A tryptophan on a loop is the most distinctive residue of this site, flanked by helices bearing mostly nonpolar side chains. The target is a RiboL-PSP-HEPN domain-containing protein from Betaproteobacteria, possibly just one domain of it, and the design is a 69-residue minibinder. Every structure and effect described here is computed, plausible but never checked by experiment.

Target: MRDLKLPALYKGHPLFTLEEDFDEAREIRRMSGRIISATSAIDQVIAGIIADTIFREVKEYRELVFGSVLSSDWCSLAAKRKLLSIAVEQFDLLSGSKKGELEKSLKKVTQYRNAFAHGTLGHNVTVQELHYFEGSPRRDILDEPYFDELERHFLTAWTLLGEVQLSIKATA

Starting design: DEDEEEEDREEYRELAAEIREIADRSGAGNPFLRRVVEPLGEQAQESGDPEAREYAMRSLLELLRAVQR

A model of the two together, with the target as the first chain:
């Protein structure tokens, strides 16, 4: 797979900086791509759970359920999270504490995806920061504890979604 | 063009009314379906492009009709 030469904007650097000129910019862009891709995987799993629970009686209409509704641009991850919470509650797919843990981690996953999709990389003498807007201006320090917490939420969400899938199979 | 916009707005209202009617009818016997329709309906109506919004509303209506079968 070839490397792409893409422009980069990095606070404190020339306007027409290329990504290849800064290891930090290349690294952050690589991480952003991985975060967005992992969120897309979570989105697809959630859509499948919704289809297998709420819409199980019409799942044979796959193009309608997935193509026109759940996988469409107009049906956001936030909307699918609400439907997932409804499905988990209605079909008793997770315990109350695990349901709460899943909801918390999926909210964090959404926040991380939005931050990296829309954020601007800040530069100062000692730290890298991600600057973005979420109700108000936000600044996240991109250090090891930050990524450790990010990984924890992605992996927690992934694990609990797997438990939901097993619960669906056990009650089918 | 203003007549065309009014026709599009009227058609949109008709779609929304039909979705609400199906949800209310089903919700009288199935409150769960009403809880499902609300988030999807909100998303479909929030589409900024009129063509995308109509597509979303029609898709949701088709799904609700299939569920009622």
């Amino acid at each position: 797979m070839r490397d792409l030469k893409l422009p980069a904007l990095y606070k404190g650097h020339p306007l027409f900086t290329l990504e290849e000129d800064f290891d930090e910019a290349r690294e952050i862009r690589r991480m952003s791509g991985r975060i967005i891709s992992a969120t897309s995987a979570i989105d697809q799993v959630i859509a499948g759970i919704i289809a297998d629970t709420i819409f199980r009686e019409v799942k044979e209409y796959r193009e309608l359920v997935f193509g026109s509704v759940l996988s469409s641009d107009w049906c956001s991850l936030a909307a699918k999270r609400k439907l997932l919470s409804i499905a988990v509650e209605q079909f008793d797919l997770l315990s109350g504490s695990k349901k709460g843990e899943l909801e918390k981690s999926l909210k964090k996953v959404t926040q991380y995806r939005n931050a990296f999709a829309h954020g601007t990389l800040g530069h100062n003498v000692t730290v890298q920061e991600l600057h973005y807007f979420e109700g108000s201006p936000r600044r996240d320090i991109l250090d090891e504890p930050y990524f450790d917490e990010l990984e924890r939420h992605f992996l927690t969400a992934w694990t609990l979604l797997g438990e939901v899938q097993l619960s669906i199979k056990a009650t089918a | 063009d203003e007549d065309e916009e009014e026709e599009d707005r009227e058609e949109y209202r008709e779609l929304a009314a039909e979705i609400r009617e199906i949800a209310d009818r089903s919700g009288a016997g199935n409150p769960f379906l009403r809880r499902v329709v609300e988030p999807l309906g909100e998303q479909a109506q929030e589409s900024g492009d009129p063509e995308a919004r109509e597509y979303a509303m029609r898709s949701l209506l088709e799904l609700l009709r299939a569920v009622q079968r």

The binder's second and third helices face the target, meeting around that tryptophan, Trp74. All changes are to the binder.

## Candidate 1

Let's talk about phenylalanine 32 to leucine, leucine 40 to valine and glutamine 43 to asparagine. On the target, Phe32 touches Ile54, Ile86 and Gln90; Leu40 touches Val69, Trp74 and Leu83; Gln43 touches Trp74 and Ala79 and hydrogen-bonds to Ser76. Together the changes hurt predicted binding badly, leaving no reliable pose. The smaller side chains may fall short of their partners, but none can be singled out.

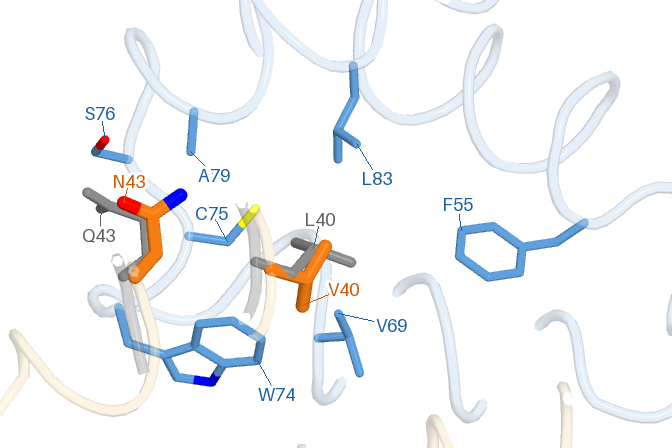
Changes at 40 and 43 near target Val69, Trp74 and Ser76, with old side chains gray, new ones orange and the target blue. In every panel, a dashed line is a polar contact in that particular model; the text goes by what most predictions agree on, which may be fewer bonds.

## Candidate 2

Valine 36 to tryptophan replaces a residue lying against target Ile54, Phe55 and Leu83. This may render the binder more potent than the starting design, by prediction, and is kept. Trp36 retains Ile54 and Phe55 but leaves Leu83, while binder Leu63 loses target Leu64 and binder Val67 loses Phe55. The broad ring probably covers this nonpolar patch well enough to outweigh those losses.

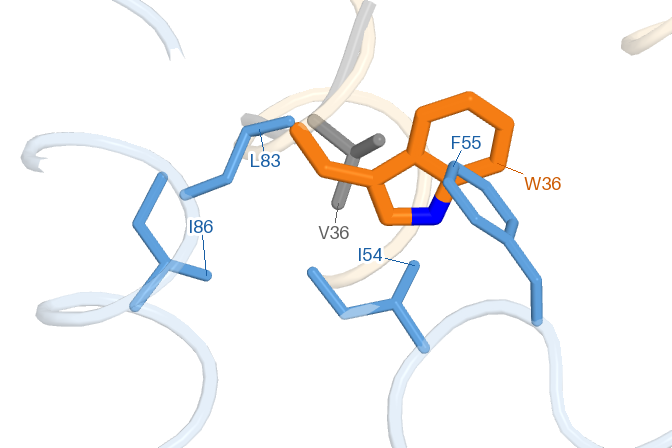
Valine 36 to tryptophan, with target Ile54, Phe55 and Leu83.

## Candidate 3

Alanine 56 to leucine enlarges a residue resting on target Trp74. The model suggests far poorer binding than the best design so far and cannot place the binder with confidence. Leucine probably needs more room than the ring leaves.

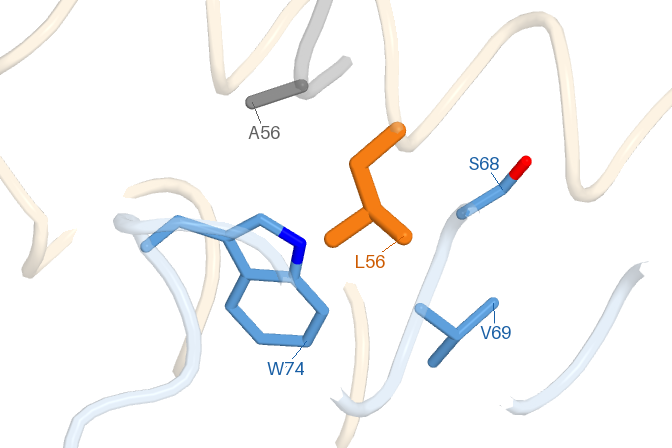
Alanine 56 to leucine, beside target Trp74.

## Candidate 4

Proline 39 to valine alters a second-helix residue touching target Lys82 and Leu83. In the modelled complex, the variant binds more favorably and becomes the best design so far. Val39 keeps both partners and adds Ala79; binder Phe32 gains target Glu89 while losing Ile54 and Phe91. Valine may fill the space better, and it restores a backbone NH that could steady the helix.

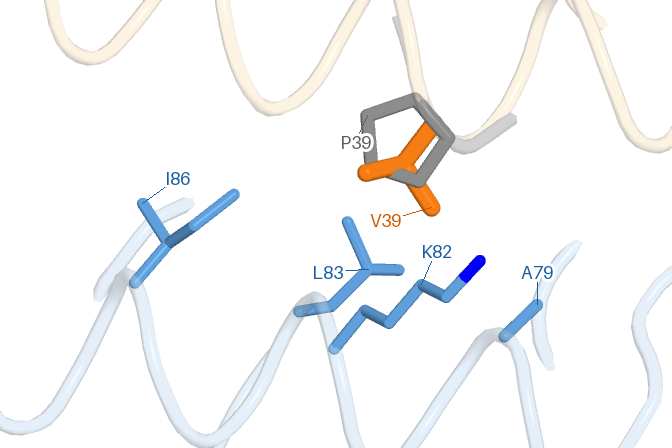
Proline 39 to valine, with target Ala79, Lys82 and Leu83.

## Candidate 5

This candidate combines proline 31 to alanine, phenylalanine 32 to tyrosine and tryptophan 36 to valine. Pro31 has no lasting target contact, Phe32 meets Ile86, Glu89 and Gln90, and Trp36 meets Ile54 and Phe55. Following these changes, predicted binding falls steeply.

Ala31 stays clear of the target. Tyr32 spreads over a wider patch and hydrogen-bonds to Thr53, while Val36 touches only Leu83. Giving up the tryptophan is a plausible cost, given candidate 2, though it is not isolated here.

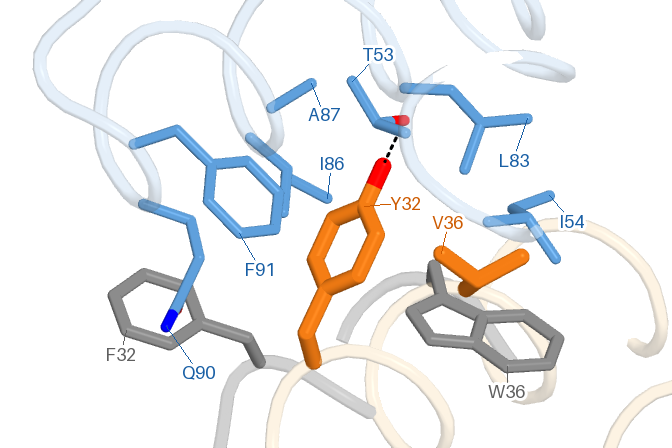
Phenylalanine 32 to tyrosine and tryptophan 36 to valine, with target Thr53, Ile54 and Leu83.

## Candidate 6

Next is leucine 63 to threonine, where the leucine lies against target Phe55 and Val69. It hurts predicted binding severely. Thr63 keeps Phe55 but trades Val69 for Val65. A shorter side chain with a hydroxyl probably suits this oily pocket poorly.

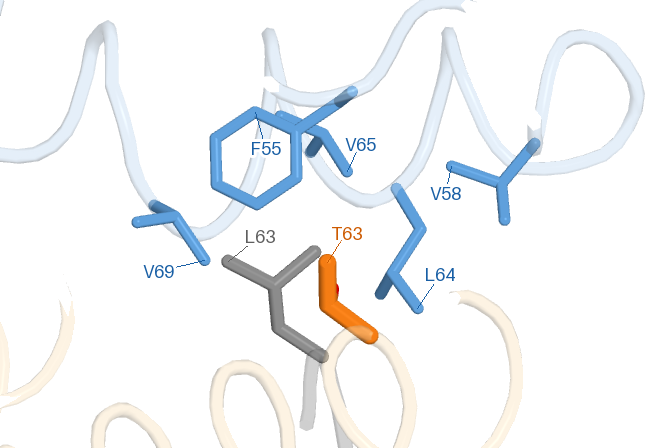
Leucine 63 to threonine, with target Phe55, Val65 and Val69.

## Candidate 7

Alanine 56 to serine, leucine 63 to valine and alanine 66 to arginine come together. On the target, Ala56 touches Trp74, Leu63 touches Phe55 and Val69, and Ala66 only grazes Val58 and Leu64. The set is expected to render the binder far less potent than the best design so far.

Ser56 hydrogen-bonds to Trp74, binder Tyr55 loses that ring, and Arg66 reaches target Tyr61. Val63 meets Phe55, Leu64 and Val65 but, like threonine, misses Val69. Leucine's reach may therefore matter, although the changes cannot be separated.

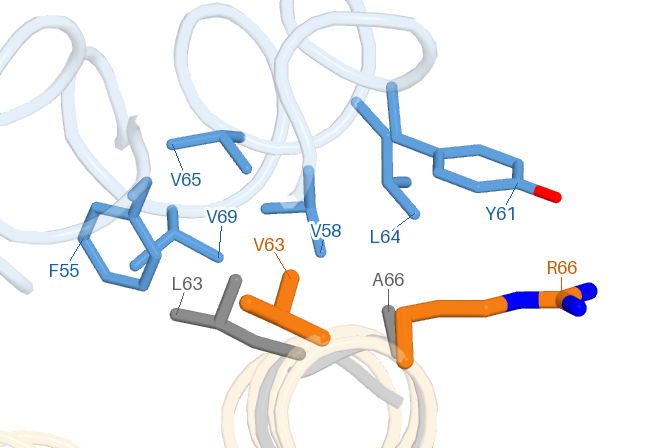
Leucine 63 to valine and alanine 66 to arginine, with target Phe55, Tyr61 and Val69.

## Candidate 8

Tyrosine 55 to arginine removes a ring that leans on target Trp74. The prediction suggests essentially unchanged binding, and tyrosine stays. Arg55 makes no lasting target contact, while binder Gln43 regains a hydrogen bond to the target's Ser76 backbone. The tyrosine's contact appears dispensable.

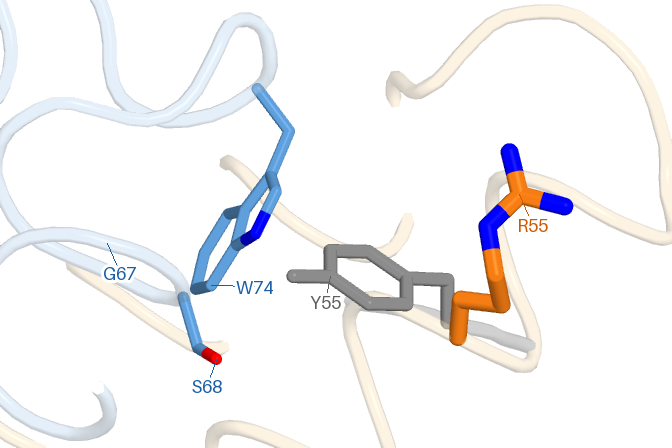
Tyrosine 55 to arginine, near target Ser68 and Trp74.

## Candidate 9

Glutamate 62 to methionine swaps a charged residue touching target Leu64 for a nonpolar one. In the model, the variant binds about as favorably as the best design so far and is not adopted. Met62 also touches Leu64, probably because either side chain offers enough carbon surface.

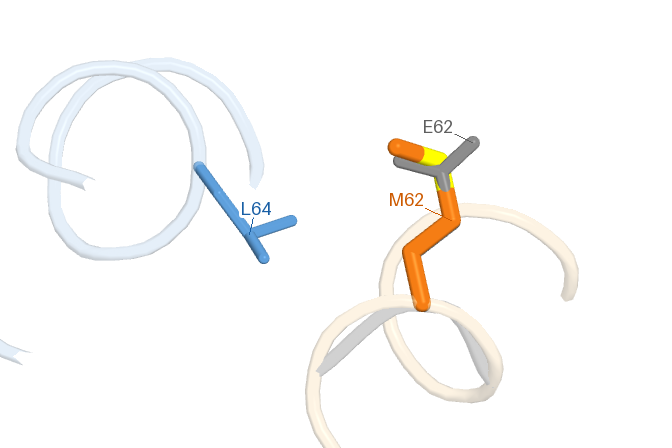
Glutamate 62 to methionine, beside target Leu64.

## Candidate 10

Leucine 40 to glycine removes the side chain set among target Val69, Trp74 and Leu83. Predicted binding is greatly reduced, and no dependable pose emerges. Glycine likely leaves a hollow at the center of the interface and may also loosen the helix.

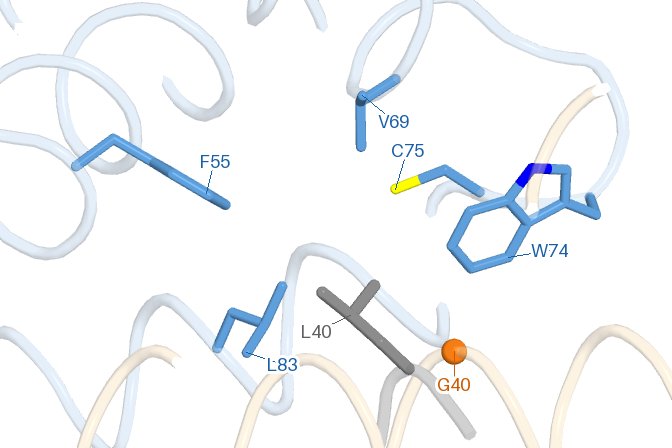
Leucine 40 to glycine, with target Val69, Trp74 and Leu83.

## Candidate 11

Consider arginine 53 to lysine, methionine 57 to phenylalanine and valine 67 to methionine. Only Val67 has a steady target partner, Val58. The combination helps predicted binding, and all three changes carry forward.

Lys53 and Phe57 stay off the target, while Met67 reaches Phe55 as well as Val58. Binder Gln43 also regains its bond to the Ser76 backbone. Methionine's length is a plausible explanation, but the other changes could act through the binder's fold.

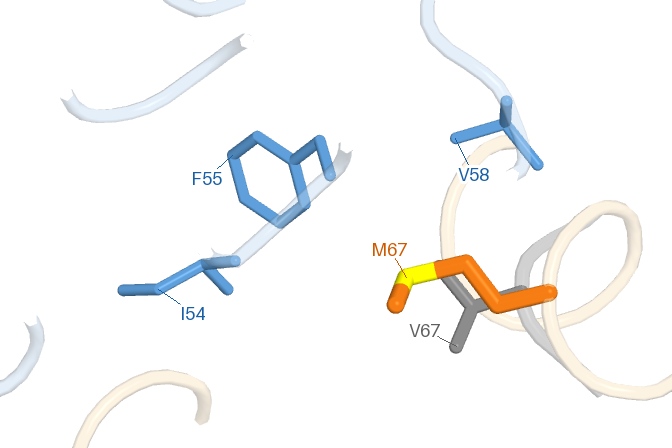
Valine 67 to methionine, with target Phe55 and Val58.

## Candidate 12

The changes are phenylalanine 32 to histidine, glutamine 43 to leucine and tyrosine 55 to histidine. On the target, Phe32 meets Ile86, Glu89 and Gln90; Gln43 bonds to Ser76 and touches Ala79 and Trp74; Tyr55 also touches Trp74. The model expects a much less potent binder and finds no trustworthy pose. Leucine cannot make glutamine's hydrogen bonds, and histidine is more polar than phenylalanine; either could contribute.

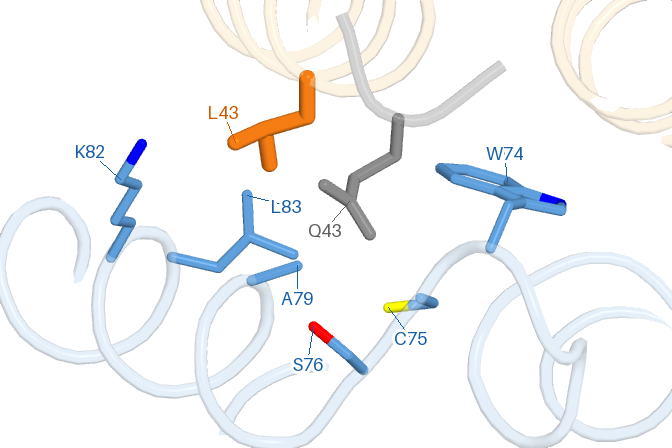
Glutamine 43 to leucine, with target Trp74, Ser76 and Ala79.

## Candidate 13

Alanine 28 to proline affects a first-helix residue with no steady target contact. The computation suggests much the same binding, so alanine remains. Pro28 also stays away from the target, and the fold seems to tolerate it.

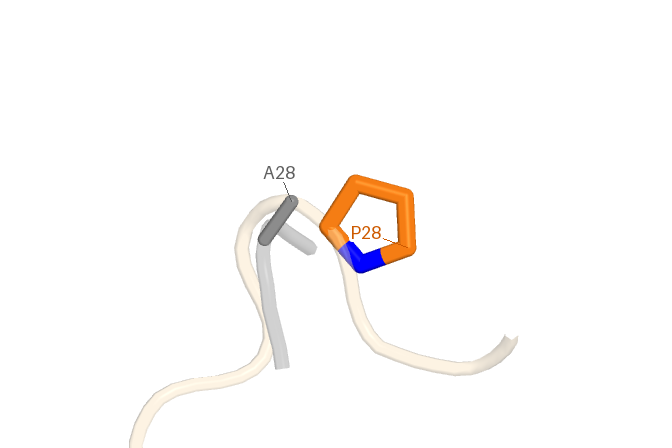
Alanine 28 to proline, with no target residue close enough to draw.

## Candidate 14

This candidate joins phenylalanine 32 to leucine, leucine 40 to tyrosine and serine 59 to alanine. On the target, Phe32 contacts Ile86, Glu89 and Gln90; Leu40 contacts Val69, Trp74 and Leu83; Ser59 contacts Ser68. The modelled variant binds far less favorably than the best design so far, without a convincing pose. Tyrosine may overfill leucine's pocket, but the other changes could share the cost.

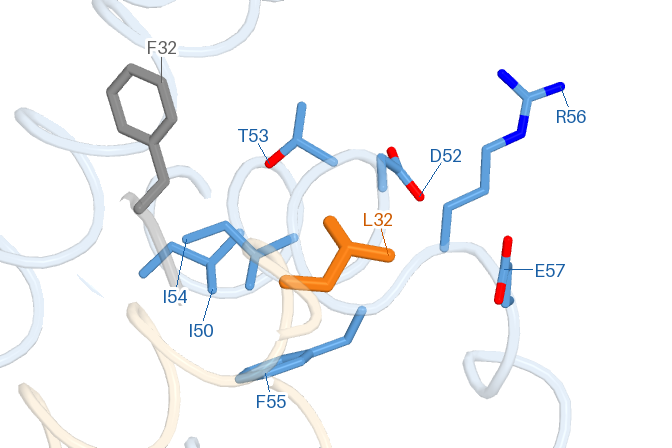
Phenylalanine 32 to leucine, with the variant laid onto the earlier design's pose near target Thr53, Ile54 and Phe55.

## Candidate 15

Alanine 66 to arginine now comes alone, with the alanine touching target Tyr61. Predicted binding is largely unaltered, and the change is not kept. Arg66 also rests on Tyr61, suggesting a roomy edge and making arginine an unlikely cause of candidate 7's decline.

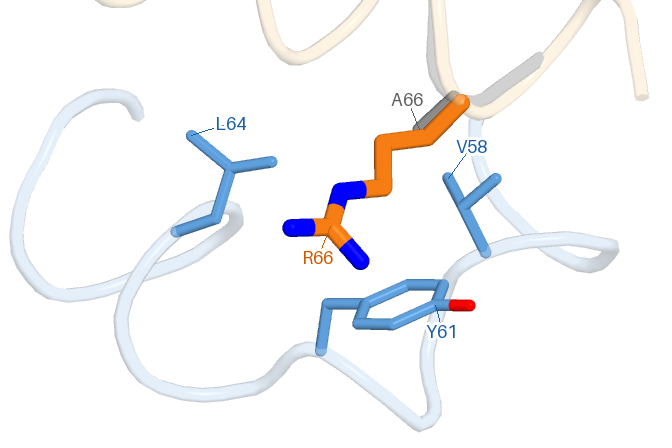
Alanine 66 to arginine, beside target Tyr61.

## What the target wants

Candidate 11 is the overall best, predicted to bind far better than the start, with a confidently modelled interface. It carries Trp36, Val39, Lys53, Phe57 and Met67.

Final design: DEDEEEEDREEYRELAAEIREIADRSGAGNPFLRRWVEVLGEQAQESGDPEAKEYAFRSLLELLRAMQR

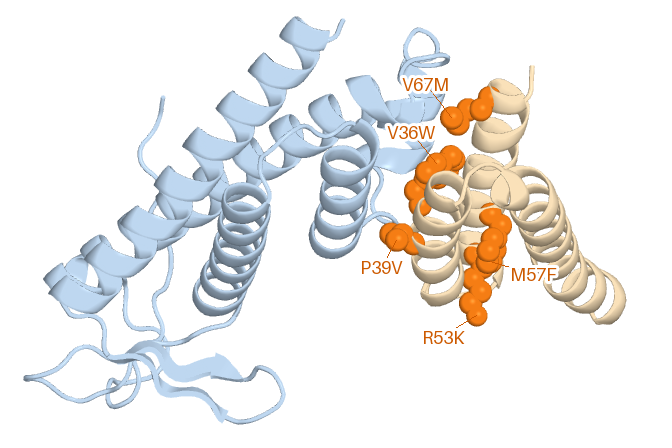
The final complex, target pale blue and binder pale orange, with side chains that differ from the start as orange spheres.

The predictions favor a closely fitted nonpolar core: binder Leu40 among target Val69, Trp74 and Leu83, binder Leu63 reaching Phe55 and Val69, and a small alanine at 56 against Trp74. They also favor tryptophan at 36 over target Ile54 and Phe55, and valine over proline at 39. Methionine at 67 looks useful, though it is tested only in combination.

Binder Phe32 and Gln43, the partner of target Ser76, seem worth keeping, with the same caveat. Binder Arg35 forms a salt bridge with target Glu89 but is never varied. Binder positions 28, 55, 62 and 66 tolerate the replacements tried singly.

The predictions argue against shortening the leucines at 40 and 63 or crowding Trp74 from position 56. A new hydrogen bond appears to be no guarantee of improvement when core packing is given up.